# Side-chain chemistry at a nanobody interface with Cox17

Cytochrome c oxidase assembly protein subunit 17 (Cox17) from leotiomyceta presents a largely helical site where acidic and basic side chains lie beside exposed hydrophobic ones. A binder must cover the nonpolar surface without leaving the neighbouring charges deprived of water or partners.

The target sequence was: MSSASIQLPSTSSAAIAAPPKSESKPKPCCVCKEEKAIRDECMLFSKSNDAQKDCATTIDKYKSCMASFGFNLP

The starting nanobody was: AVQLQASGGGFVQPGGSLRLSCAASGFTDNISIDGWFRQAPGKEREFVSYIYVSDGATYYEDSVKGRFTISRDNSKNTVYLQMNSLRAEDTATYYCAAVAQDEDTFGVEYYWGQGTQVTVSS

Co-folded model of the target and the binder:
């Protein structure tokens, strides 16, 4: 019953709280702020020599959010 | 790239005060978080404090709350750690760190400064 299976990677939910797609020109600075904050905090507290790997999930979530606004990160 | 230079360490008596500085250079406009960590000999590195550049929100490890204050001068790209009521257990090498976003790829970068030694001893 919970279509709000939220931001899990395997979600089939249409309940993702992304804004409606728009022809306006959103700025990279101004979207996905929550996902960016979670990624940046993960990076700060990484204890390994490979923080990118330690934080891969949060990095991927940020990339996915940015892609929904047309910003395709490598 | 961001380069970090920590300074301000030294010898101080218990109850004393010290102010650490960490100056950032390079492409500092992309820094989102500045932080301080410390490591005593034979111990794991521990979190001390961090500050968000965008809104100035601050966070502290419980053992330093009320004694340490983090602040940032955005015009100088310098983060400070004001340490008051110092105790022997605060003796450590203090490291600054920064998290930044690459302007072209939007990828995340993590930077450490050189440490500065703080010794609290009578």
């Amino acid at each position: 019953m919970s279509s709000a299976s939220i931001q899990l990677p395997s979600t089939s939910s249409a309940a993702i709280a992304a804004p409606p797609k728009s022809e306006s020109k959103p700025k990279p600075c101004c979207v996905c702020k929550e996902e960016k904050a979670i990624r940046d905090e993960c990076m700060l507290f990484s204890k390994s020599n490979d923080a990118q790997k330690d934080c891969a999930t949060t990095i991927d979530k940020y990339k996915s959010c940015m892609a929904s606004f047309g910003f395709n990160l490598p | 790239a961001v380069q970090l230079q920590a300074s301000g360490g030294g010898f101080v008596q218990p109850g004393g005060s010290l102010r650490l500085s960490c100056a950032a250079s390079g492409f500092t406009d992309n820094i989102s978080i500045d932080g301080w960590f410390r490591q005593a000999p034979g111990k794991e590195r521990e979190f001390v404090s961090y500050i968000y550049v965008s809104d100035g929100a601050t966070y502290y490890e419980d053992s330093v709350k009320g004694r340490f204050t983090i602040s940032r001068d955005n015009s100088k790209n310098t983060v400070y750690l004001q340490m008051n009521s110092l105790r022997a257990e605060d003796t450590a090498t203090y490291y600054c760190a920064a998290v930044a976003q690459d302007e072209d790829t939007f990828g995340v970068e993590y930077y450490w400064g050189q440490g500065t030694q703080v010794t609290v001893s009578s």

All structures and binding outcomes described here were computed rather than measured. Numbering is sequential along each chain and follows no antibody scheme. Each trial changed the best binder so far, termed the parent.

Initially, the binder's CDR1 and CDR2 loops met target Asp40 and Glu41, its framework residues Phe37 and Phe47 together covered target Leu44 and Phe45, and CDR3 reached across target Met43 and Arg39 to Pro74.

## CDR1 and CDR3 along the target helix

Trial 1 combined S32R and V99T. Binder Ser32 had hydrogen-bonded to target Asp40, while Val99 lay against target Asp40, Met43 and Leu44. The predicted verdict was that binding worsened. No reliable pose emerged to assign blame to either change.

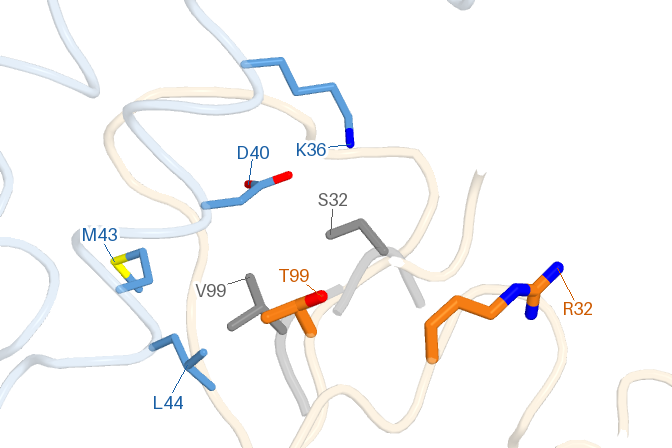
V99T and S32R overlaid on the parent's pose, with old side chains gray, new ones orange, and target Lys36, Asp40, Met43 and Leu44 blue. Only one of the repeated predictions is pictured each time, with dashes for its possible hydrogen bonds; the description keeps to bonds found in a majority of the models.

Trial 2 joined V99T to E103Y and F106H. Binder Glu103 had no stable partner, whereas Phe106 touched target Pro28 and Leu73 and hydrogen-bonded through its backbone to Arg39. The changes were predicted to leave the binder holding less tightly. Its placement was too uncertain to show why.

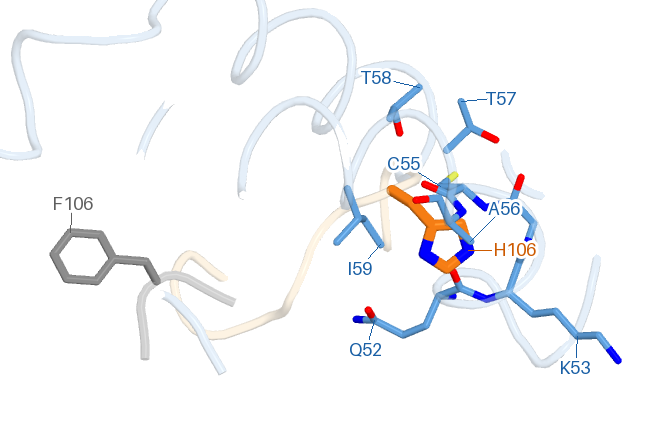
F106H overlaid on the parent's pose, with target residues Gln52 to Ile59.

Trial 3 introduced S32W, I33K, Q101W and V108W. Binder Ile33 had covered target Asp40, Glu41 and Leu44, and Gln101 hydrogen-bonded to target Arg39 and Tyr62. Binder Val108 sat against target Arg39, Met43 and Ile59, its backbone bonded to Gln52. The set was computed to be unfavorable for binding. No dependable pose resulted, though the bulky indoles may have crowded the interface.

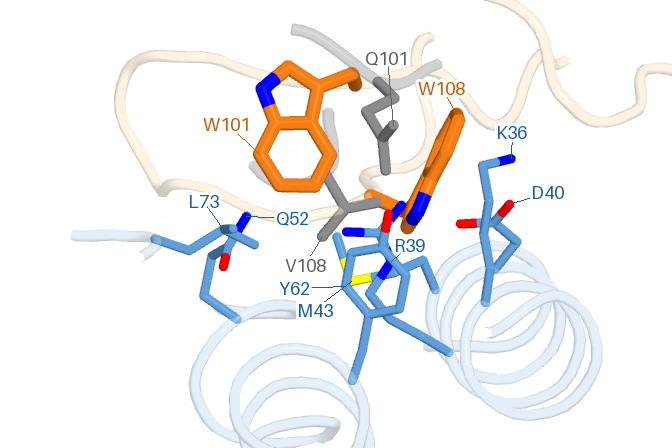
V108W and Q101W overlaid on the parent's pose, with target Arg39, Met43 and Tyr62.

## The CDR3 contact surface

Trial 4 made those nonpolar contacts polar with F106T and V108Q. Against the parent, the variant ranked lower for predicted binding. Its contacts were unresolved, but reduced hydrophobic burial was a plausible cause.

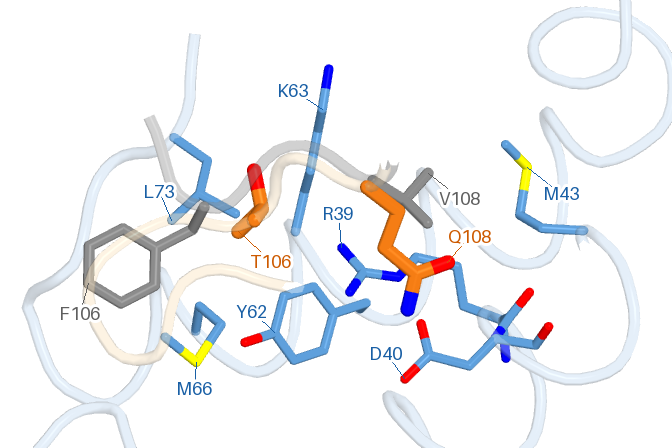
F106T and V108Q overlaid on the parent's pose, with target Arg39, Met43 and Leu73.

Trial 5 altered the same contacts with F106Q and V108W. According to the prediction, the pair probably impaired binding. Tryptophan may have exceeded the space that valine occupied, although no trustworthy pose supported this.

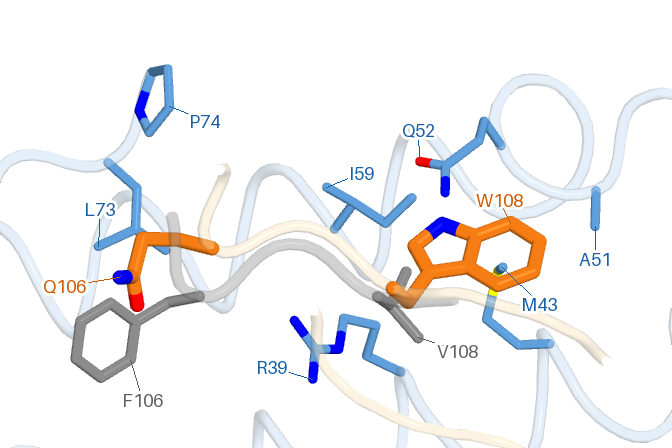
V108W and F106Q overlaid on the parent's pose, with target Met43, Ile59 and Leu73.

Trial 6 paired V108I with T105M, replacing a threonine that rested on target Pro74. With these changes, modelled affinity fell. The pose was uncertain. Even one extra carbon at binder position 108 may have fitted poorly, but the methionine could equally have been responsible.

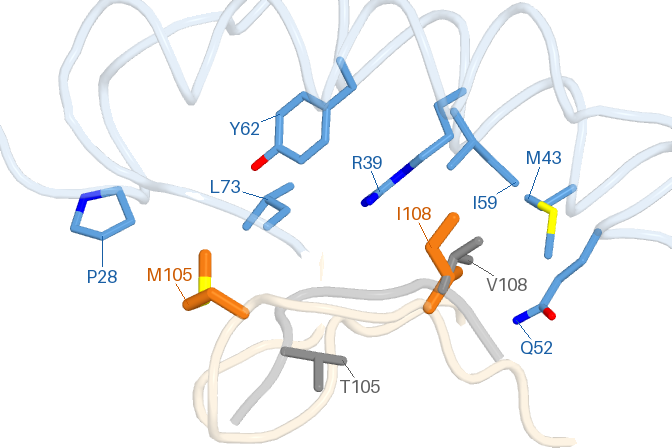
V108I and T105M, with target Pro28, Arg39, Met43 and Ile59.

Trial 7 combined D34E, V99T, F106H and Y110V. Binder Asp34 had no persistent contact, while Tyr110 lay on target Met43 and Leu44 and hydrogen-bonded to the latter's backbone. The computed verdict was improved binding, and all four changes were carried forward.

Binder His106 preserved the phenylalanine's contacts, Thr99 retained only target Leu44, and Val110 only target Met43. Binder Glu34 remained unengaged, and Tyr50 gained packing against target Glu41. These contacts did not readily explain the gain. Because V99T and F106H had also appeared in trial 2, the difference presumably lay with D34E, Y110V or the absence of E103Y.

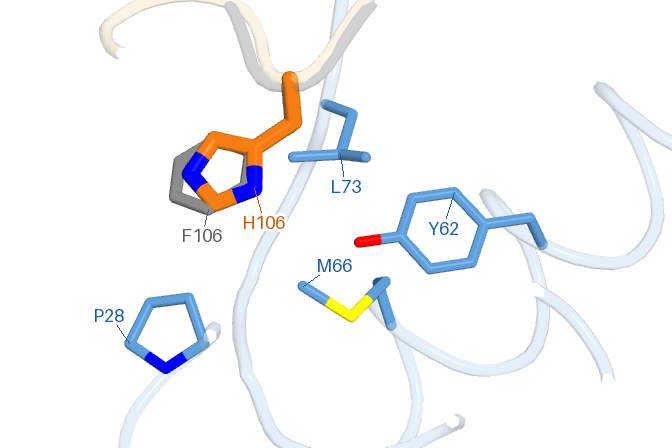
F106H, with target Pro28, Tyr62, Met66 and Leu73.

## The rim and its neighbouring contacts

Trial 8 removed two carboxylates through D55S and E109A. Binder Asp55 had no regular partner, and Glu109 only grazed target Met43 and Gln52. The pair was predicted to leave the binder holding more tightly, and both changes entered the parent.

Binder Ser55 stayed free and Ala109 brushed target Met43. Binder Thr99 exchanged packing on target Leu44 for a hydrogen bond to the Asp40 backbone, while His106 lost target Pro28. Less negative charge may have eased the approach to the target's acidic residues.

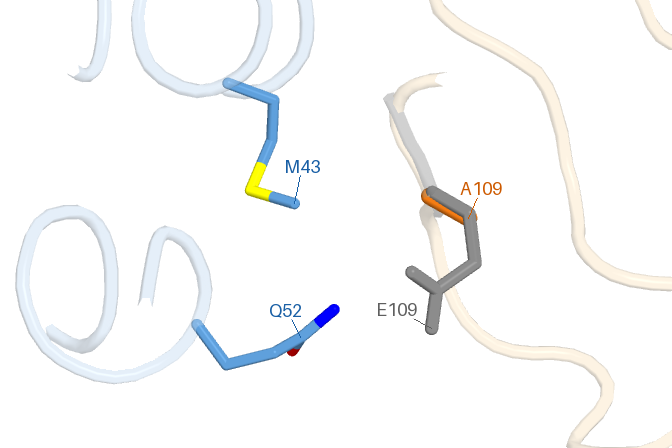
E109A, with target Met43 and Gln52.

Trial 9 comprised Y52K, T105R and A109W. Binder Tyr52 had touched target Ala37 and Glu41, hydrogen-bonding to the latter, while Thr105 and Ala109 skimmed target Pro74 and Met43, respectively. The combination was modelled as strongly unfavorable for binding. Without a credible pose, the cause remained open.

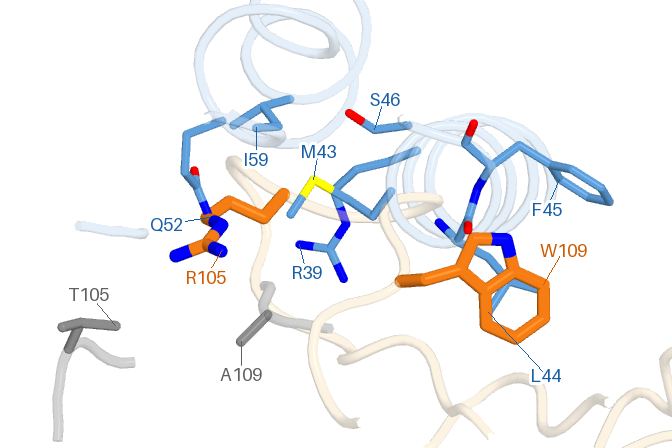
A109W and T105R overlaid on the parent's pose, with target Arg39, Met43 and Gln52.

Trial 10 introduced D29G, S32R and D102E. Of the residues replaced, only Ser32 had a steady contact, its hydrogen bond to target Asp40. Compared with the parent, this variant ranked higher for predicted binding and succeeded it.

Binder Arg32 formed a salt bridge with target Asp40 and packed against it and Lys36, despite the nearby positive charges of target Lys36 and Arg39. Binder Thr99 gained a hydrogen bond to the target Leu44 backbone, and His106 gained packing on target Tyr62. The salt bridge was a plausible contributor, but S32R had also featured in trial 1, so context probably mattered, even though binder Gly29 and Glu102 made no lasting contact.

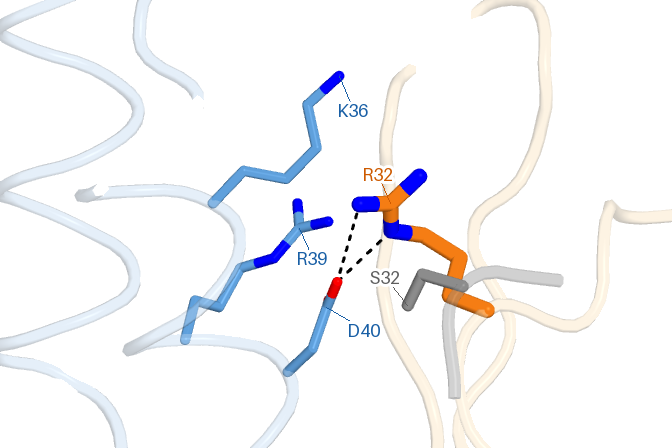
S32R, with target Lys36, Arg39 and Asp40.

Trial 11 enlarged adjacent side chains with A109Y and V110W. The alanine had lightly touched target Met43 and Gln52, and the valine rested on Met43. By prediction, the pair probably impaired binding severely. No pose was secure, but this result and trial 9 were consistent with limited room at binder position 109.

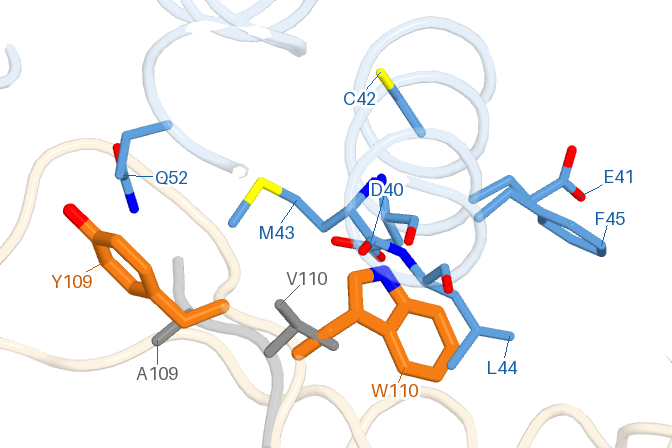
V110W and A109Y overlaid on the parent's pose, with target Met43, Leu44 and Gln52.

## The acidic patch and the surrounding loops

Trial 12 made Y52E and T105E, replacing the tyrosine bonded to target Glu41 and the threonine on target Pro74. With these changes, expected affinity fell sharply. Repulsion between binder Glu52 and target Glu41 was a reasonable inference, although the new contacts could not be established.

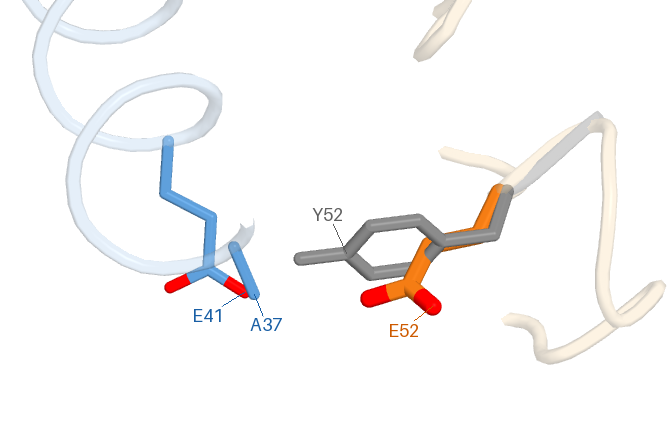
Y52E overlaid on the parent's pose, with target Ala37 and Glu41.

Trial 13 combined R32H and H106G. Binder Arg32 had paired with target Asp40, and the His106 ring lay against target Tyr62 and Leu73, hydrogen-bonding to the tyrosine. The predicted verdict was much worse binding. The variant could not be placed reliably. Histidine, short and mostly neutral, would replace the salt bridge poorly, while glycine would remove ring packing and might loosen CDR3.

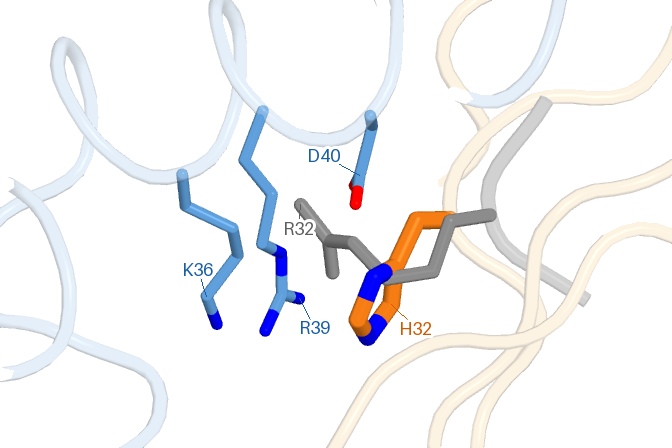
R32H overlaid on the parent's pose, with target Lys36, Arg39 and Asp40.

Trial 14 introduced Y50R and Y52R. Both tyrosines had touched and hydrogen-bonded to target Glu41, and Tyr50 also covered target Leu44 and Phe45. The changes were expected to leave the binder holding far less tightly.

Both arginines formed salt bridges with target Glu41, but the pose shifted and binder His106 lost its packing on target Tyr62. Charge pairing apparently could not compensate for removing an aromatic ring from the hydrophobic patch.

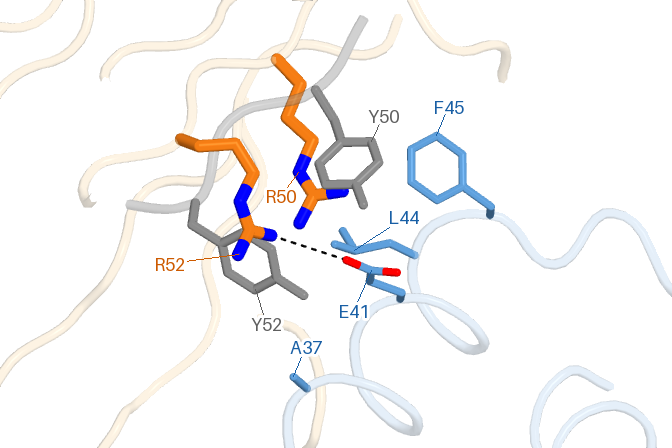
Y50R and Y52R, with target Ala37, Glu41, Leu44 and Phe45.

Trial 15 paired I33L with Y52K. The isoleucine had lain across target Asp40, Glu41 and Leu44, and the tyrosine hydrogen-bonded to Glu41. The pair was computed to be favorable for binding and was carried forward.

Binder Leu33 kept the same partners and Lys52 formed a salt bridge with target Glu41, while Thr99 lost a contact with target Met43. Charge pairing may have helped here because binder Tyr50 remained in place. Y52K had also been part of trial 9, however, and its contribution was never isolated.

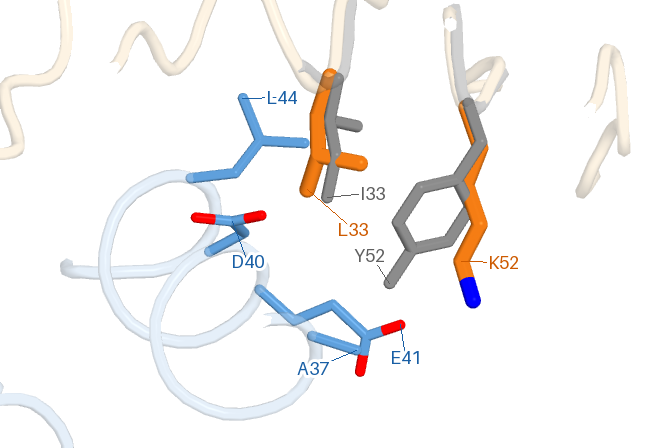
I33L and Y52K, with target Ala37, Asp40, Glu41 and Leu44.

Trial 16 comprised L33G, A98S, T99D and T105H. Binder Leu33 had covered target Asp40, Glu41 and Leu44, and Ala98 grazed target Leu44. Binder Thr99 bonded to the target backbone at Asp40 and Leu44, and Thr105 met target Pro74. Against the parent, the variant ranked far lower for predicted binding. No convincing pose emerged, but glycine may have left a cavity, and aspartate may have repelled target Asp40.

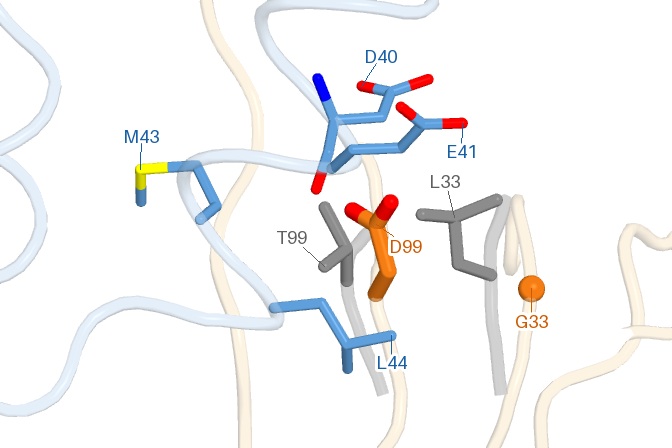
T99D and L33G overlaid on the parent's pose, with target Asp40, Glu41, Met43 and Leu44.

## The interface as a whole

The best design came from trial 15 and ranked far above the start for predicted binding, with a confidently modelled interface. It carried D29G, S32R, I33L, D34E, Y52K, D55S, V99T, D102E, F106H, E109A and Y110V.

Its sequence was: AVQLQASGGGFVQPGGSLRLSCAASGFTGNIRLEGWFRQAPGKEREFVSYIKVSSGATYYEDSVKGRFTISRDNSKNTVYLQMNSLRAEDTATYYCAATAQEEDTHGVAVYWGQGTQVTVSS

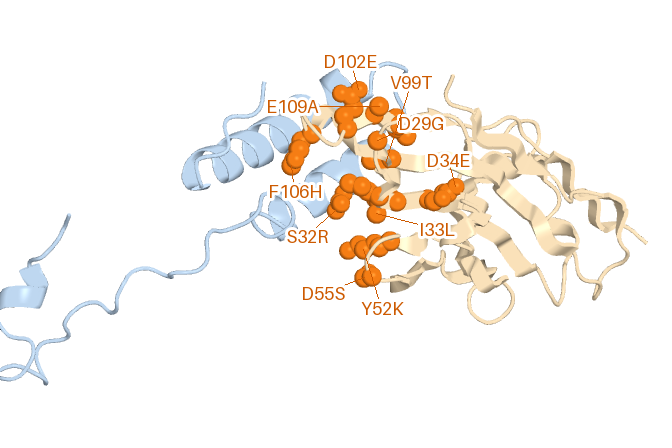
The final complex, with the target pale blue, the binder pale orange and side chains differing from the start as orange spheres.

Because changes always came in groups, preferences at single positions remained inferences. The predictions favored long cationic side chains at binder positions 32 and 52, opposite target Asp40 and Glu41. Beside them, an aliphatic residue at binder position 33 and the rings of Tyr50 and the untested Phe37 and Phe47 covered the patch formed by target Leu44 and Phe45.

In CDR3, the favored design used Thr99 and Gln101 for hydrogen bonds, Thr105 against target Pro74, a ring at position 106 against target Tyr62 and Leu73, and compact valines at 108 and 110 around target Met43. The predictions disfavored combinations that added bulk at binder positions 108 to 110, placed acids at 52 or 99, reduced 33 or 106 to glycine, or traded the ring of Tyr50 for a salt bridge.